Substitutions in a minibinder against a Nonomuraea DUF6197 family protein

A loop tyrosine was the only aromatic residue at the site studied on the target, a DUF6197 family protein from Nonomuraea. The site also held several arginines and lysines, spread over loops and helices. All structures and binding effects described here were inferred by computation, and none was observed experimentally.

Target sequence: MTTLDHHTIRKDAADTLRRLGWHQGNYIAKGPARTRSYRSVCMVEALGRAAGLPPAALGRSKCPAENMIVQWNAAQDLMIEIAAALGYDPGRGLNPRGFLTNWNDTKGRTFGEVLGALEGGGSA

Starting binder sequence: QSLFKKGKVYEYDDDDIFNIGYLYGDYDVDIKWVNENILNIKFTSSDFSQTVIFKKIGKKWKVISIKQ

Predicted structure:
């Protein structure tokens, strides 16, 4: 249920950013492998974690395992949904993941804007 | 034009490889582990494809082969 519910995943992604910290420039802030689960993350990584995917899974073109296809598809759909709400147009270049990471990394982007993008698009 | 070019030095730590899709966010990234020290990564966009072999030498991953 949770892995298929877009509203819950979006809320959990925002909560993941609040817990770990928001990062610009990578999926996961650089550091030792042993602390990877505790370091700050970008919005896309937070979404992947909230969907139940392993770290950095959304940086790959293929689902990490057959038994994660439900989580993978939900995360793919949510990236499109969130990107579209931010102005993503598939006819104008980047894939939705690339659009979101560029938007996350835009100079002047605020944590509040990123939280709003994760939580706001689907519930009202 | 190619994403990776012969004669250019490419060095990545483990974290860079772990985050490789972010470094090359405009591309679809298909990673195949040959073994713990060798990665085959295919980078794809609409009219572009390049297959790149990374080898871990010491603590760094280095590009050792570029195809296409």
């Amino acid at each position: 249920m949770t892995t298929l519910d877009h509203h819950t995943i979006r809320k959990d992604a925002a909560d993941t950013l609040r817990r770990l910290g928001w990062h610009q420039g990578n999926y996961i802030a650089k550091g030792p492998a042993r602390t990877r689960s505790y370091r700050s993350v970008c919005m896309v990584e937070a979404l992947g974690r909230a969907a139940g995917l392993p770290p950095a899974a959304l940086g790959r073109s293929k689902c990490p395992a057959e038994n994660m296809i439900v989580q993978w598809n939900a995360a793919q759909d949510l990236m499109i949904e969130i990107a579209a709400a931010l102005g993503y147009d598939p006819g104008r270049g980047l894939n939705p993941r690339g659009f979101l990471t560029n938007w996350n990394d835009t100079k002047g982007r605020t944590f509040g804007e990123v939280l709003g993008a994760l939580e706001g698009g689907g519930s009202a | 034009q190619s994403l990776f070019k012969k004669g250019k030095v490419y060095e990545y730590d483990d974290d860079d490889i772990f985050n490789i899709g972010y470094l090359y966010g405009d591309y679809d990234v298909d990673i195949k582990w040959v073994n713990e020290n060798i990665l085959n990564i295919k980078f794809t966009s609409s009219d572009f494809s390049q297959t790149v072999i990374f080898k871990k030498i010491g603590k760094k991953w280095k590009v050792i082969s570029i195809k296409q």

In the starting model, the 68-residue binder met the target through its first helix, its second strand and the loop between them. Binder Tyr22 lay against that tyrosine, target Tyr27, and binder Asp13, Asp15, Asp16 and Asp30 formed salt bridges. Each design was made from, and compared with, the best one so far, called the working design.

(1) N19F with L23E was expected to hurt. Binder Asn19, in the helix, had rested on target Asn26 and hydrogen-bonded to the backbone of target Ile28, while binder Leu23 only grazed Asn26. The variant could not be placed reliably on the target. Phenylalanine has no amide to make that bond, a plausible cause, although the added glutamate may have contributed. The starting binder remained the working design.

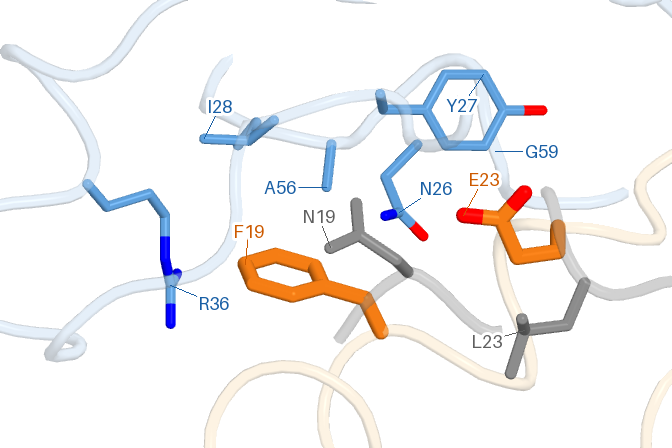
N19F and L23E near target Asn26, Tyr27 and Ile28, with old side chains gray, new ones orange and target residues blue. Here and below, any dashes link polar atoms that lie close in one sampled model; the text goes by what most predictions agree on, which may be fewer bonds.

(2) With G25Y and I31M, the modelled interaction got stronger. Gly25, in the binder's loop, had scarcely reached the target. Tyrosine there lay against target Leu94, Gly98 and Asn102 and made a backbone hydrogen bond with target Asn95, while binder Gly21 gained one with target Tyr27. Met31 leaned on target Arg60 as isoleucine had. The ring probably covered unused surface, though it was not tested alone. This became the working design.

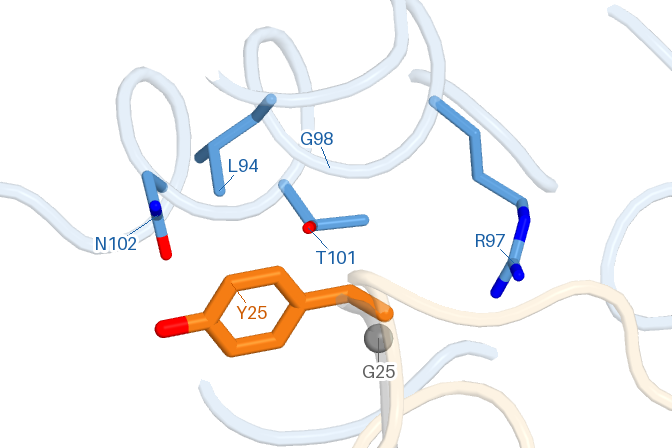
G25Y beside target Leu94, Gly98 and Asn102.

(3) The predicted effect of N19D, Y22F and Y25S was strongly negative, and they were dropped. Binder Tyr22 had nestled among target Gly25, Asn26, Tyr27, Cys42 and Thr101 and hydrogen-bonded to target Asp105. No dependable pose emerged for the variant. Phenylalanine lacks the hydroxyl, aspartate cannot donate a hydrogen bond as Asn19 could, and serine gives up the ring at position 25, so any of the three could have mattered.

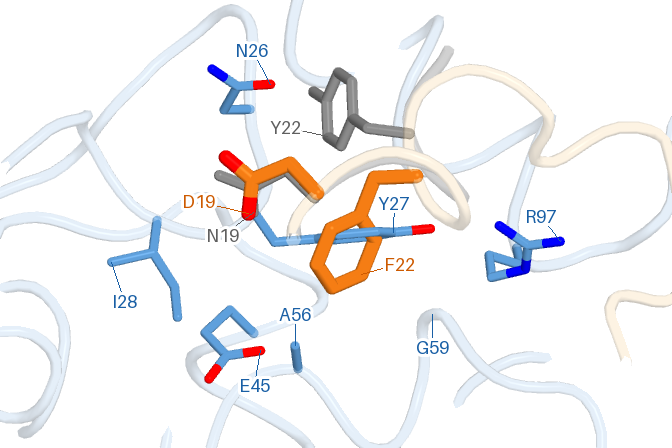
Y22F and N19D laid onto the earlier pose, near target Asn26, Tyr27 and Ile28.

(4) Y22F, D26M and D28H together were far inferior by the score and were not kept. Binder Asp26 had touched target Leu94, and binder Asp28 target Ser61, but the variant's placement was uncertain. The substitution shared with design 3 cast suspicion on the missing Tyr22 hydroxyl, a natural partner for the carboxylate of target Asp105.

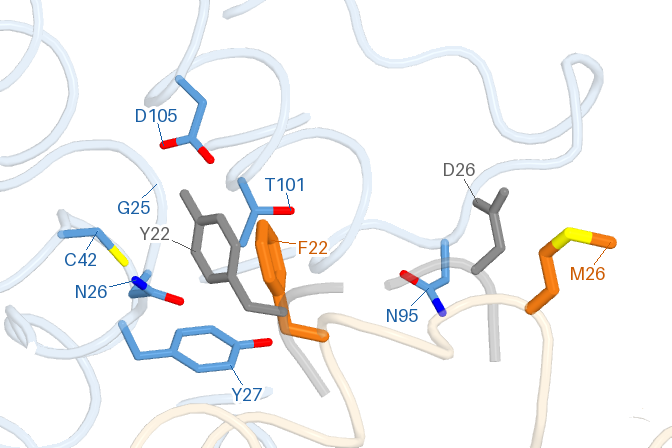
Y22F and D26M with target Tyr27, Cys42, Asn95 and Asp105.

(5) Y25F with D26N left the modelled interaction about the same. Binder Phe25 kept the contacts with target Gly98 and Asn102 and the backbone bond with Asn95, though not the contact with Leu94. Binder Asn26 only brushed target Leu94 and Asn95. The hydroxyl at position 25 therefore seemed dispensable. The working design stayed as it was.

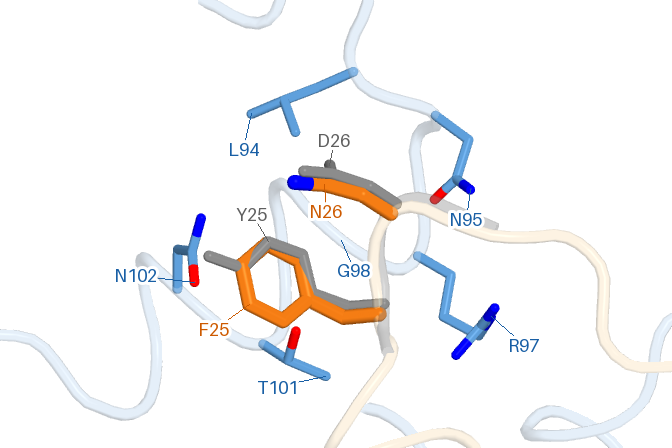
Y25F and D26N near target Leu94, Asn95, Gly98 and Asn102.

(6) D13Y, D15Y and D26E were expected to hurt badly. Binder Asp13 had paired with target Lys30, and binder Asp15 had lain against that lysine, paired with target Arg39 and hydrogen-bonded to the backbone of target Gly31. The variant had no convincing pose and was discarded. Neutral tyrosines cannot form salt bridges, which may have outweighed any effect of lengthening the acid beside target Leu94.

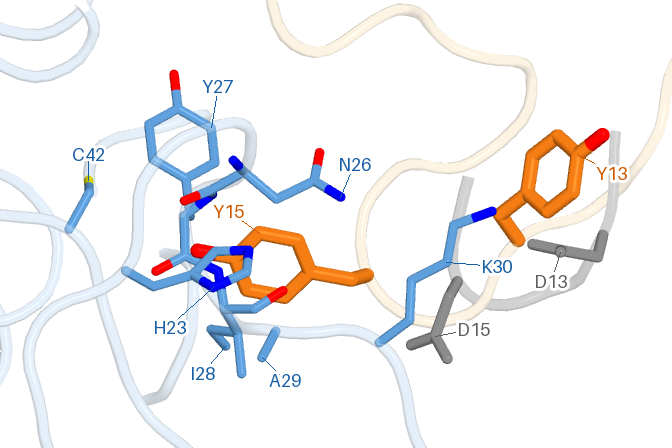
D15Y and D13Y laid onto the earlier pose, near target Ile28, Ala29 and Lys30.

(7) The modelled interaction got much weaker with N19R, Y22R and Y24R, which were rejected. Binder Asn19 and Tyr22 had both made hydrogen bonds, whereas binder Tyr24 only skimmed target Arg97. No reliable complex was obtained. Three long cationic side chains presumably suited an already basic site poorly, besides displacing two well-fitted residues.

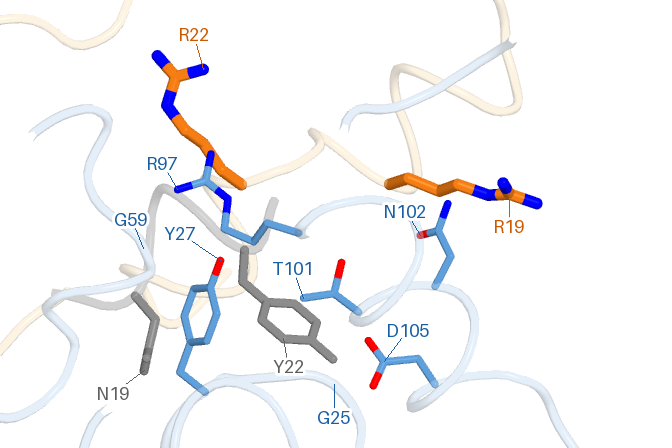
Y22R and N19R with target Tyr27, Arg97, Thr101 and Asp105.

(8) Y22I combined with D30W was far inferior by the score, so neither was carried forward. Isoleucine offered neither the flat ring nor the hydroxyl of binder Tyr22, and tryptophan removed the strand's salt bridge from binder Asp30 to target Lys62. With the pose unresolved, this design could not separate the two effects.

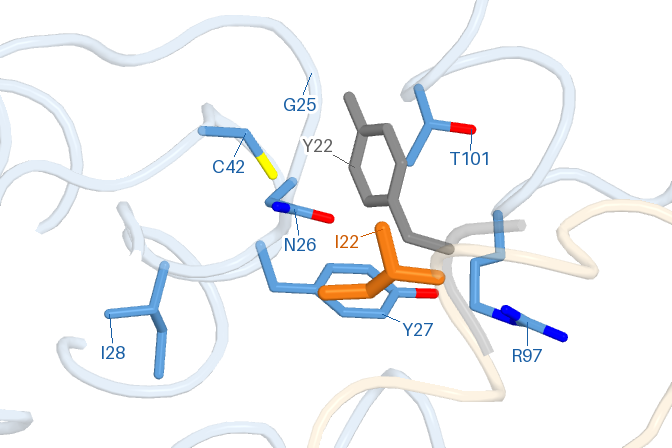
Y22I laid onto the earlier pose, among target Asn26, Tyr27, Cys42 and Thr101.

(9) For D16Y, Y22L and M31D, the predicted effect was heavily negative. Binder Asp16 had formed a salt bridge with target Lys30, and binder Met31 had rested on target Arg60. The variant found no trustworthy placement and was set aside. Leucine, like isoleucine, could not hydrogen-bond to target Asp105, but the lost charge pair and the shorter side chain at position 31 were also possible causes.

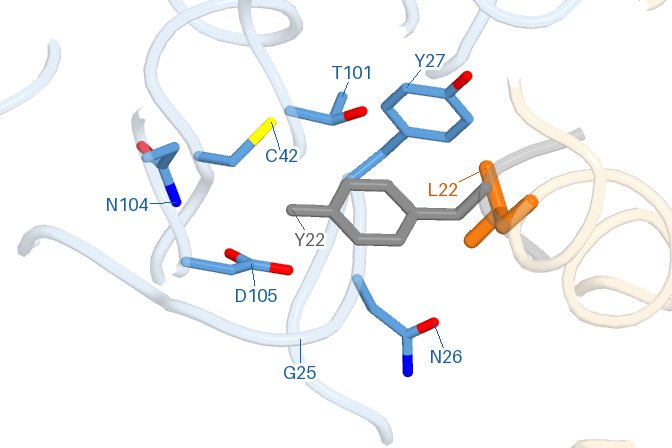
Y22L laid onto the earlier pose, near target Tyr27, Cys42 and Asp105.

(10) F18L, D26Q and D30W made the modelled interaction much stronger and gave the new working design. Binder Leu18, in the helix, still touched target Ile28, Arg36 and Ala56, but lost phenylalanine's contact with Pro55 and its backbone bond with Arg60. Binder Gln26 stayed on target Leu94. Binder Trp30 traded the salt bridge for packing against target Ser61 and Lys62.

Elsewhere, binder Asn19 and Tyr22 gained hydrogen bonds to the backbones of target Tyr27 and Thr101, respectively, while binder Gly21 lost its bond and Asp28 left target Ser61. The smaller leucine may have let the helix settle differently, and an indole can lie well along a lysine's aliphatic stem, but no substitution was isolated. The tolerance of D30W here pointed to Y22I as the likelier liability in design 8.

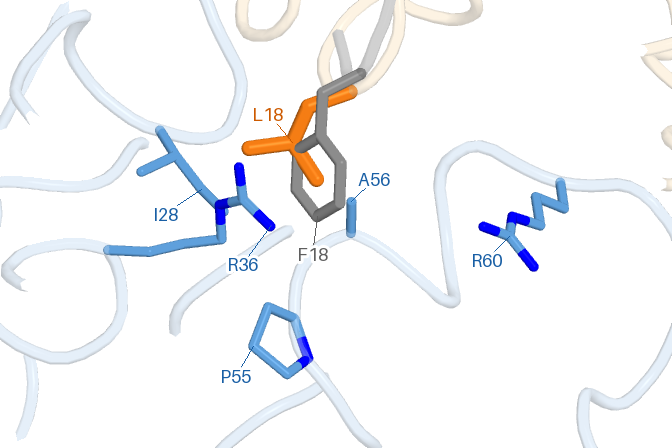
F18L beside target Ile28, Arg36, Pro55 and Ala56.

(11) The predicted effect of V29I and W33F was essentially neutral, and they were not adopted. Binder Ile29 kept valine's backbone hydrogen bonds with target Ser61, as befits contacts made by the main chain. Neither residue at position 33 touched the target consistently. Binder Asp28 gained a hydrogen bond to target Ser61 without evident benefit.

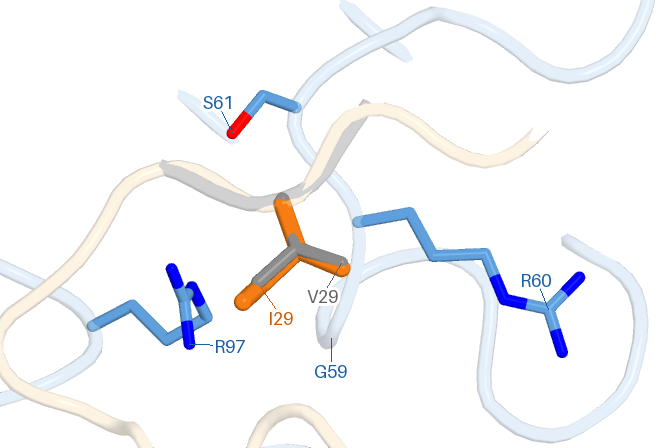
V29I next to target Arg60 and Ser61.

(12) L18N with N19M was expected to hurt considerably. Binder Leu18 had supplied a nonpolar surface to target Ile28, Arg36 and Ala56, and binder Asn19 had bonded to the backbones of target Tyr27 and Ile28. The variant, which could not be positioned with confidence, was dropped. It probably mismatched both spots, with an amide in the nonpolar one and a thioether in the polar one.

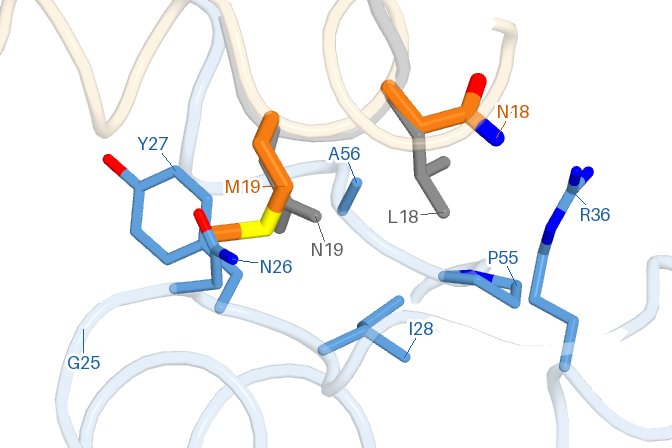
N19M and L18N laid onto the earlier pose, near target Tyr27, Ile28, Arg36 and Ala56.

(13) Y24W, K32E and E36R were far superior by the score, and this became the working design. Binder Trp24 only grazed target Arg97, and positions 32 and 36 made no consistent contact before or after. Binder Leu18 regained the backbone bond with target Arg60, Tyr25 exchanged target Leu94 for Thr101, and Tyr22 lost its bond to the Thr101 backbone. These small shifts did not explain the size of the predicted gain.

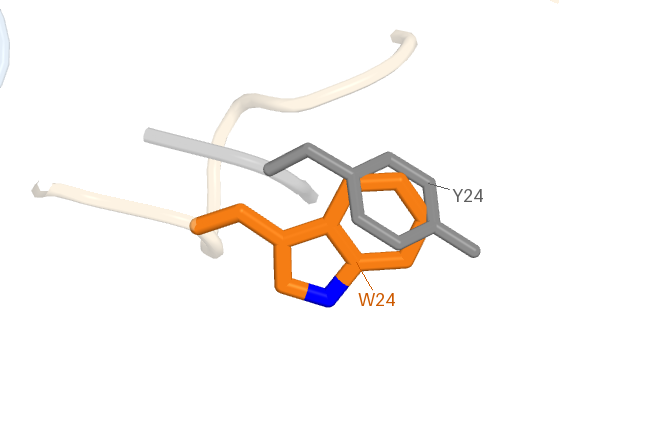
Y24W, with no target residue close enough to be drawn.

(14) With D15P and Y25R, the modelled interaction weakened sharply, and the pair was discarded. Binder Asp15 had engaged target Lys30, Gly31 and Arg39, and binder Tyr25 had covered target Gly98, Thr101 and Asn102. No credible pose remained. Proline removed a charge pair and may have disturbed the helix, while arginine brought positive charge near target Arg97.

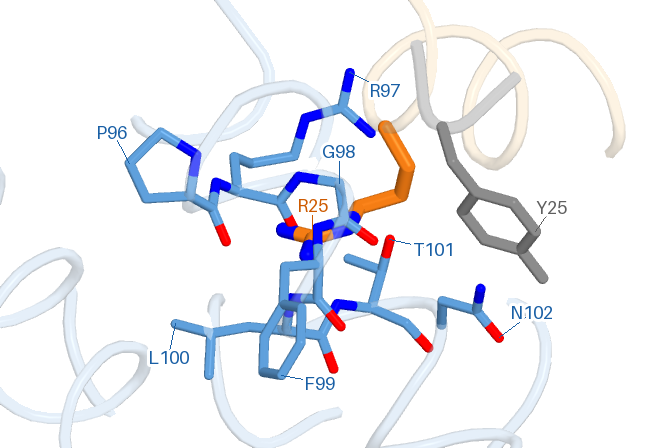
Y25R laid onto the earlier pose, near target Arg97, Gly98, Thr101 and Asn102.

(15) I17W, Y25H and W30N had a large negative predicted effect and were not retained. Binder Ile17 had only just reached target Arg60, whereas Tyr25 and Trp30 both lay against the target. The variant's pose was indeterminate. Smaller, more polar residues may have covered those two patches less well, or the bulky Trp17 may have crowded the helix.

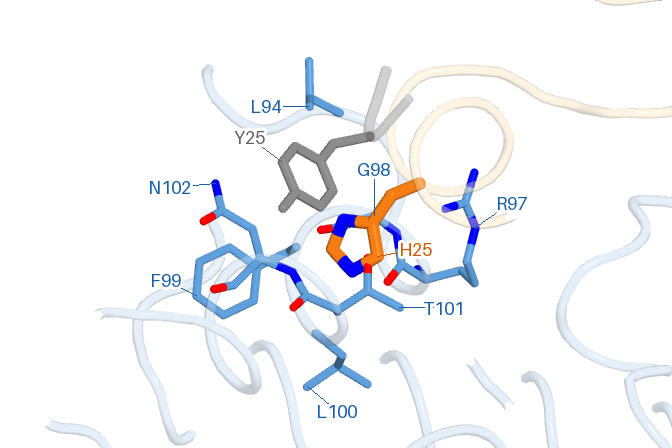
Y25H laid onto the earlier pose, beside target Gly98, Thr101 and Asn102.

(16) D13Y and I20F together were far inferior by the score, leaving the working design unchanged. Binder Asp13 had paired with target Lys30, and binder Ile20 had made only glancing contact with target Tyr27. No reliable placement was found. As in design 6, the lost salt bridge was a candidate cause, although a larger residue at position 20 might have distorted the loop.

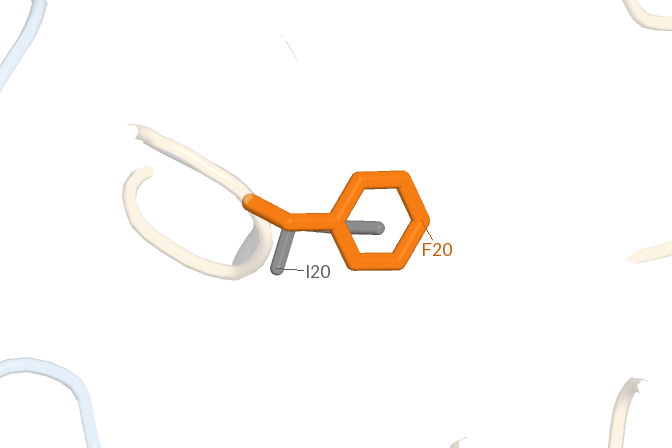
I20F, with no target residue near enough to be shown.

(17) The combination of Y22E, W24Y and Y25E was expected to hurt severely and was rejected. Binder Tyr22 had been hydrogen-bonding to target Asn104 as well as Asp105, and the variant had no well-defined pose. W24Y merely restored the starting residue. The glutamates removed two packed rings and may have put like charges together at target Asp105, so acids apparently did not suit every part of this basic site.

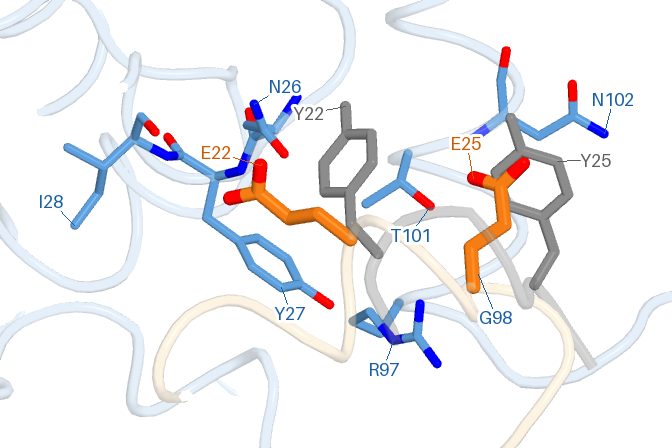
Y22E and Y25E laid onto the earlier pose, near target Tyr27, Gly98, Thr101 and Asn102.

(18) The modelled interaction became far weaker with D28R and V29T, and neither was kept. In the binder's strand, Asp28 had hydrogen-bonded to target Asn95 and Val29 to target Ser61. The variant could not be placed dependably. Threonine could in principle keep the backbone bonds, so charge reversal near target Arg60 seemed the likelier cause, though this was untested.

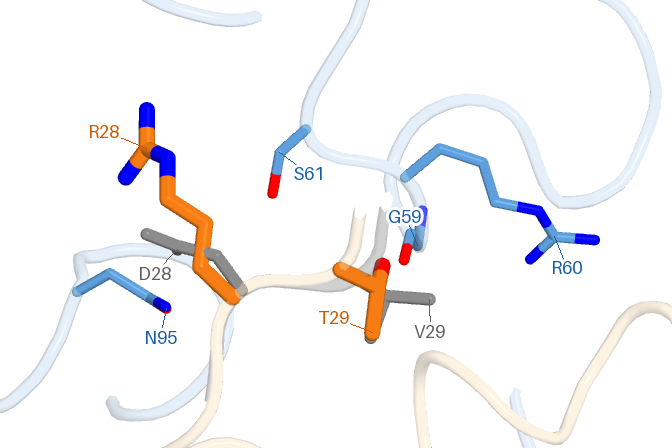
D28R and V29T laid onto the earlier pose, near target Arg60, Ser61 and Asn95.

(19) For I20P with Y27M, the predicted effect was strongly negative, and both were dropped. Binder Ile20 had barely met target Tyr27, and the binder's own Tyr27 had made a backbone hydrogen bond with target Arg97. The variant's pose was uncertain. These sparse contacts did not explain the result, although proline might have reshaped the loop leading to binder Tyr22.

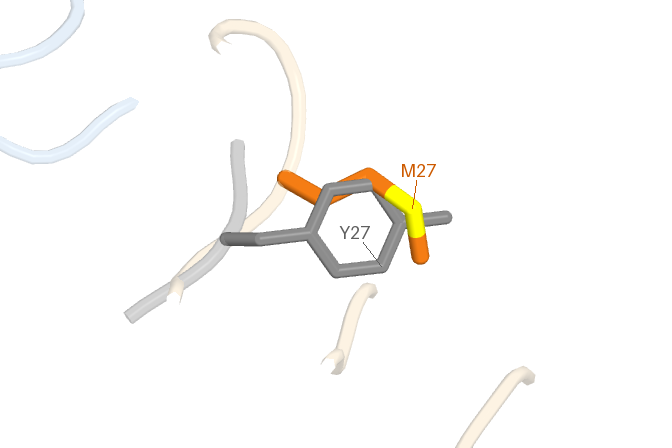
Y27M, with no target residue within drawing range.

The best design overall was design 13, which carried F18L, Y24W, G25Y, D26Q, D30W, I31M, K32E and E36R. It was far superior to the starting binder by the score, and its interface was predicted with confidence.

Final binder sequence: QSLFKKGKVYEYDDDDILNIGYLWYQYDVWMEWVNRNILNIKFTSSDFSQTVIFKKIGKKWKVISIKQ

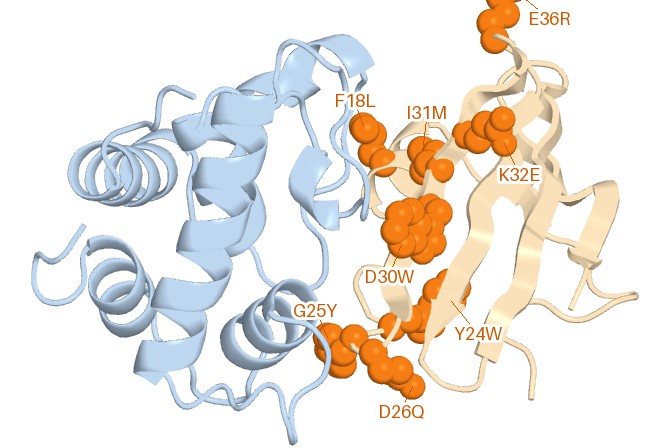
The final complex, with the target pale blue, the binder pale orange and side chains that differ from the start as orange spheres.

The predictions favored a binder with tyrosine at position 22, its ring against target Tyr27 and Cys42 and its hydroxyl available to Asn104 and Asp105. They favored asparagine at position 19 for the backbone of target Tyr27 and Ile28, and aspartates at 13, 15 and 16 for target Lys30 and Arg39. Around these, the preferred binder residues were a nonpolar leucine at 18 against target Arg36 and Ala56, tyrosine or phenylalanine at 25 over target Gly98 and Asn102, and aspartate at 28 beside target Asn95. Along target Arg60 to Lys62, the best models had valine or isoleucine at 29 for backbone pairing, tryptophan at 30 and methionine at 31.

The predictions disfavored designs that replaced binder Tyr22 or Asn19, removed the acids facing target Lys30, added arginine at the interface, put serine, histidine or a charged residue at 25, or introduced proline at 15 or 20. Because every design combined substitutions, these preferences were inferences about individual positions.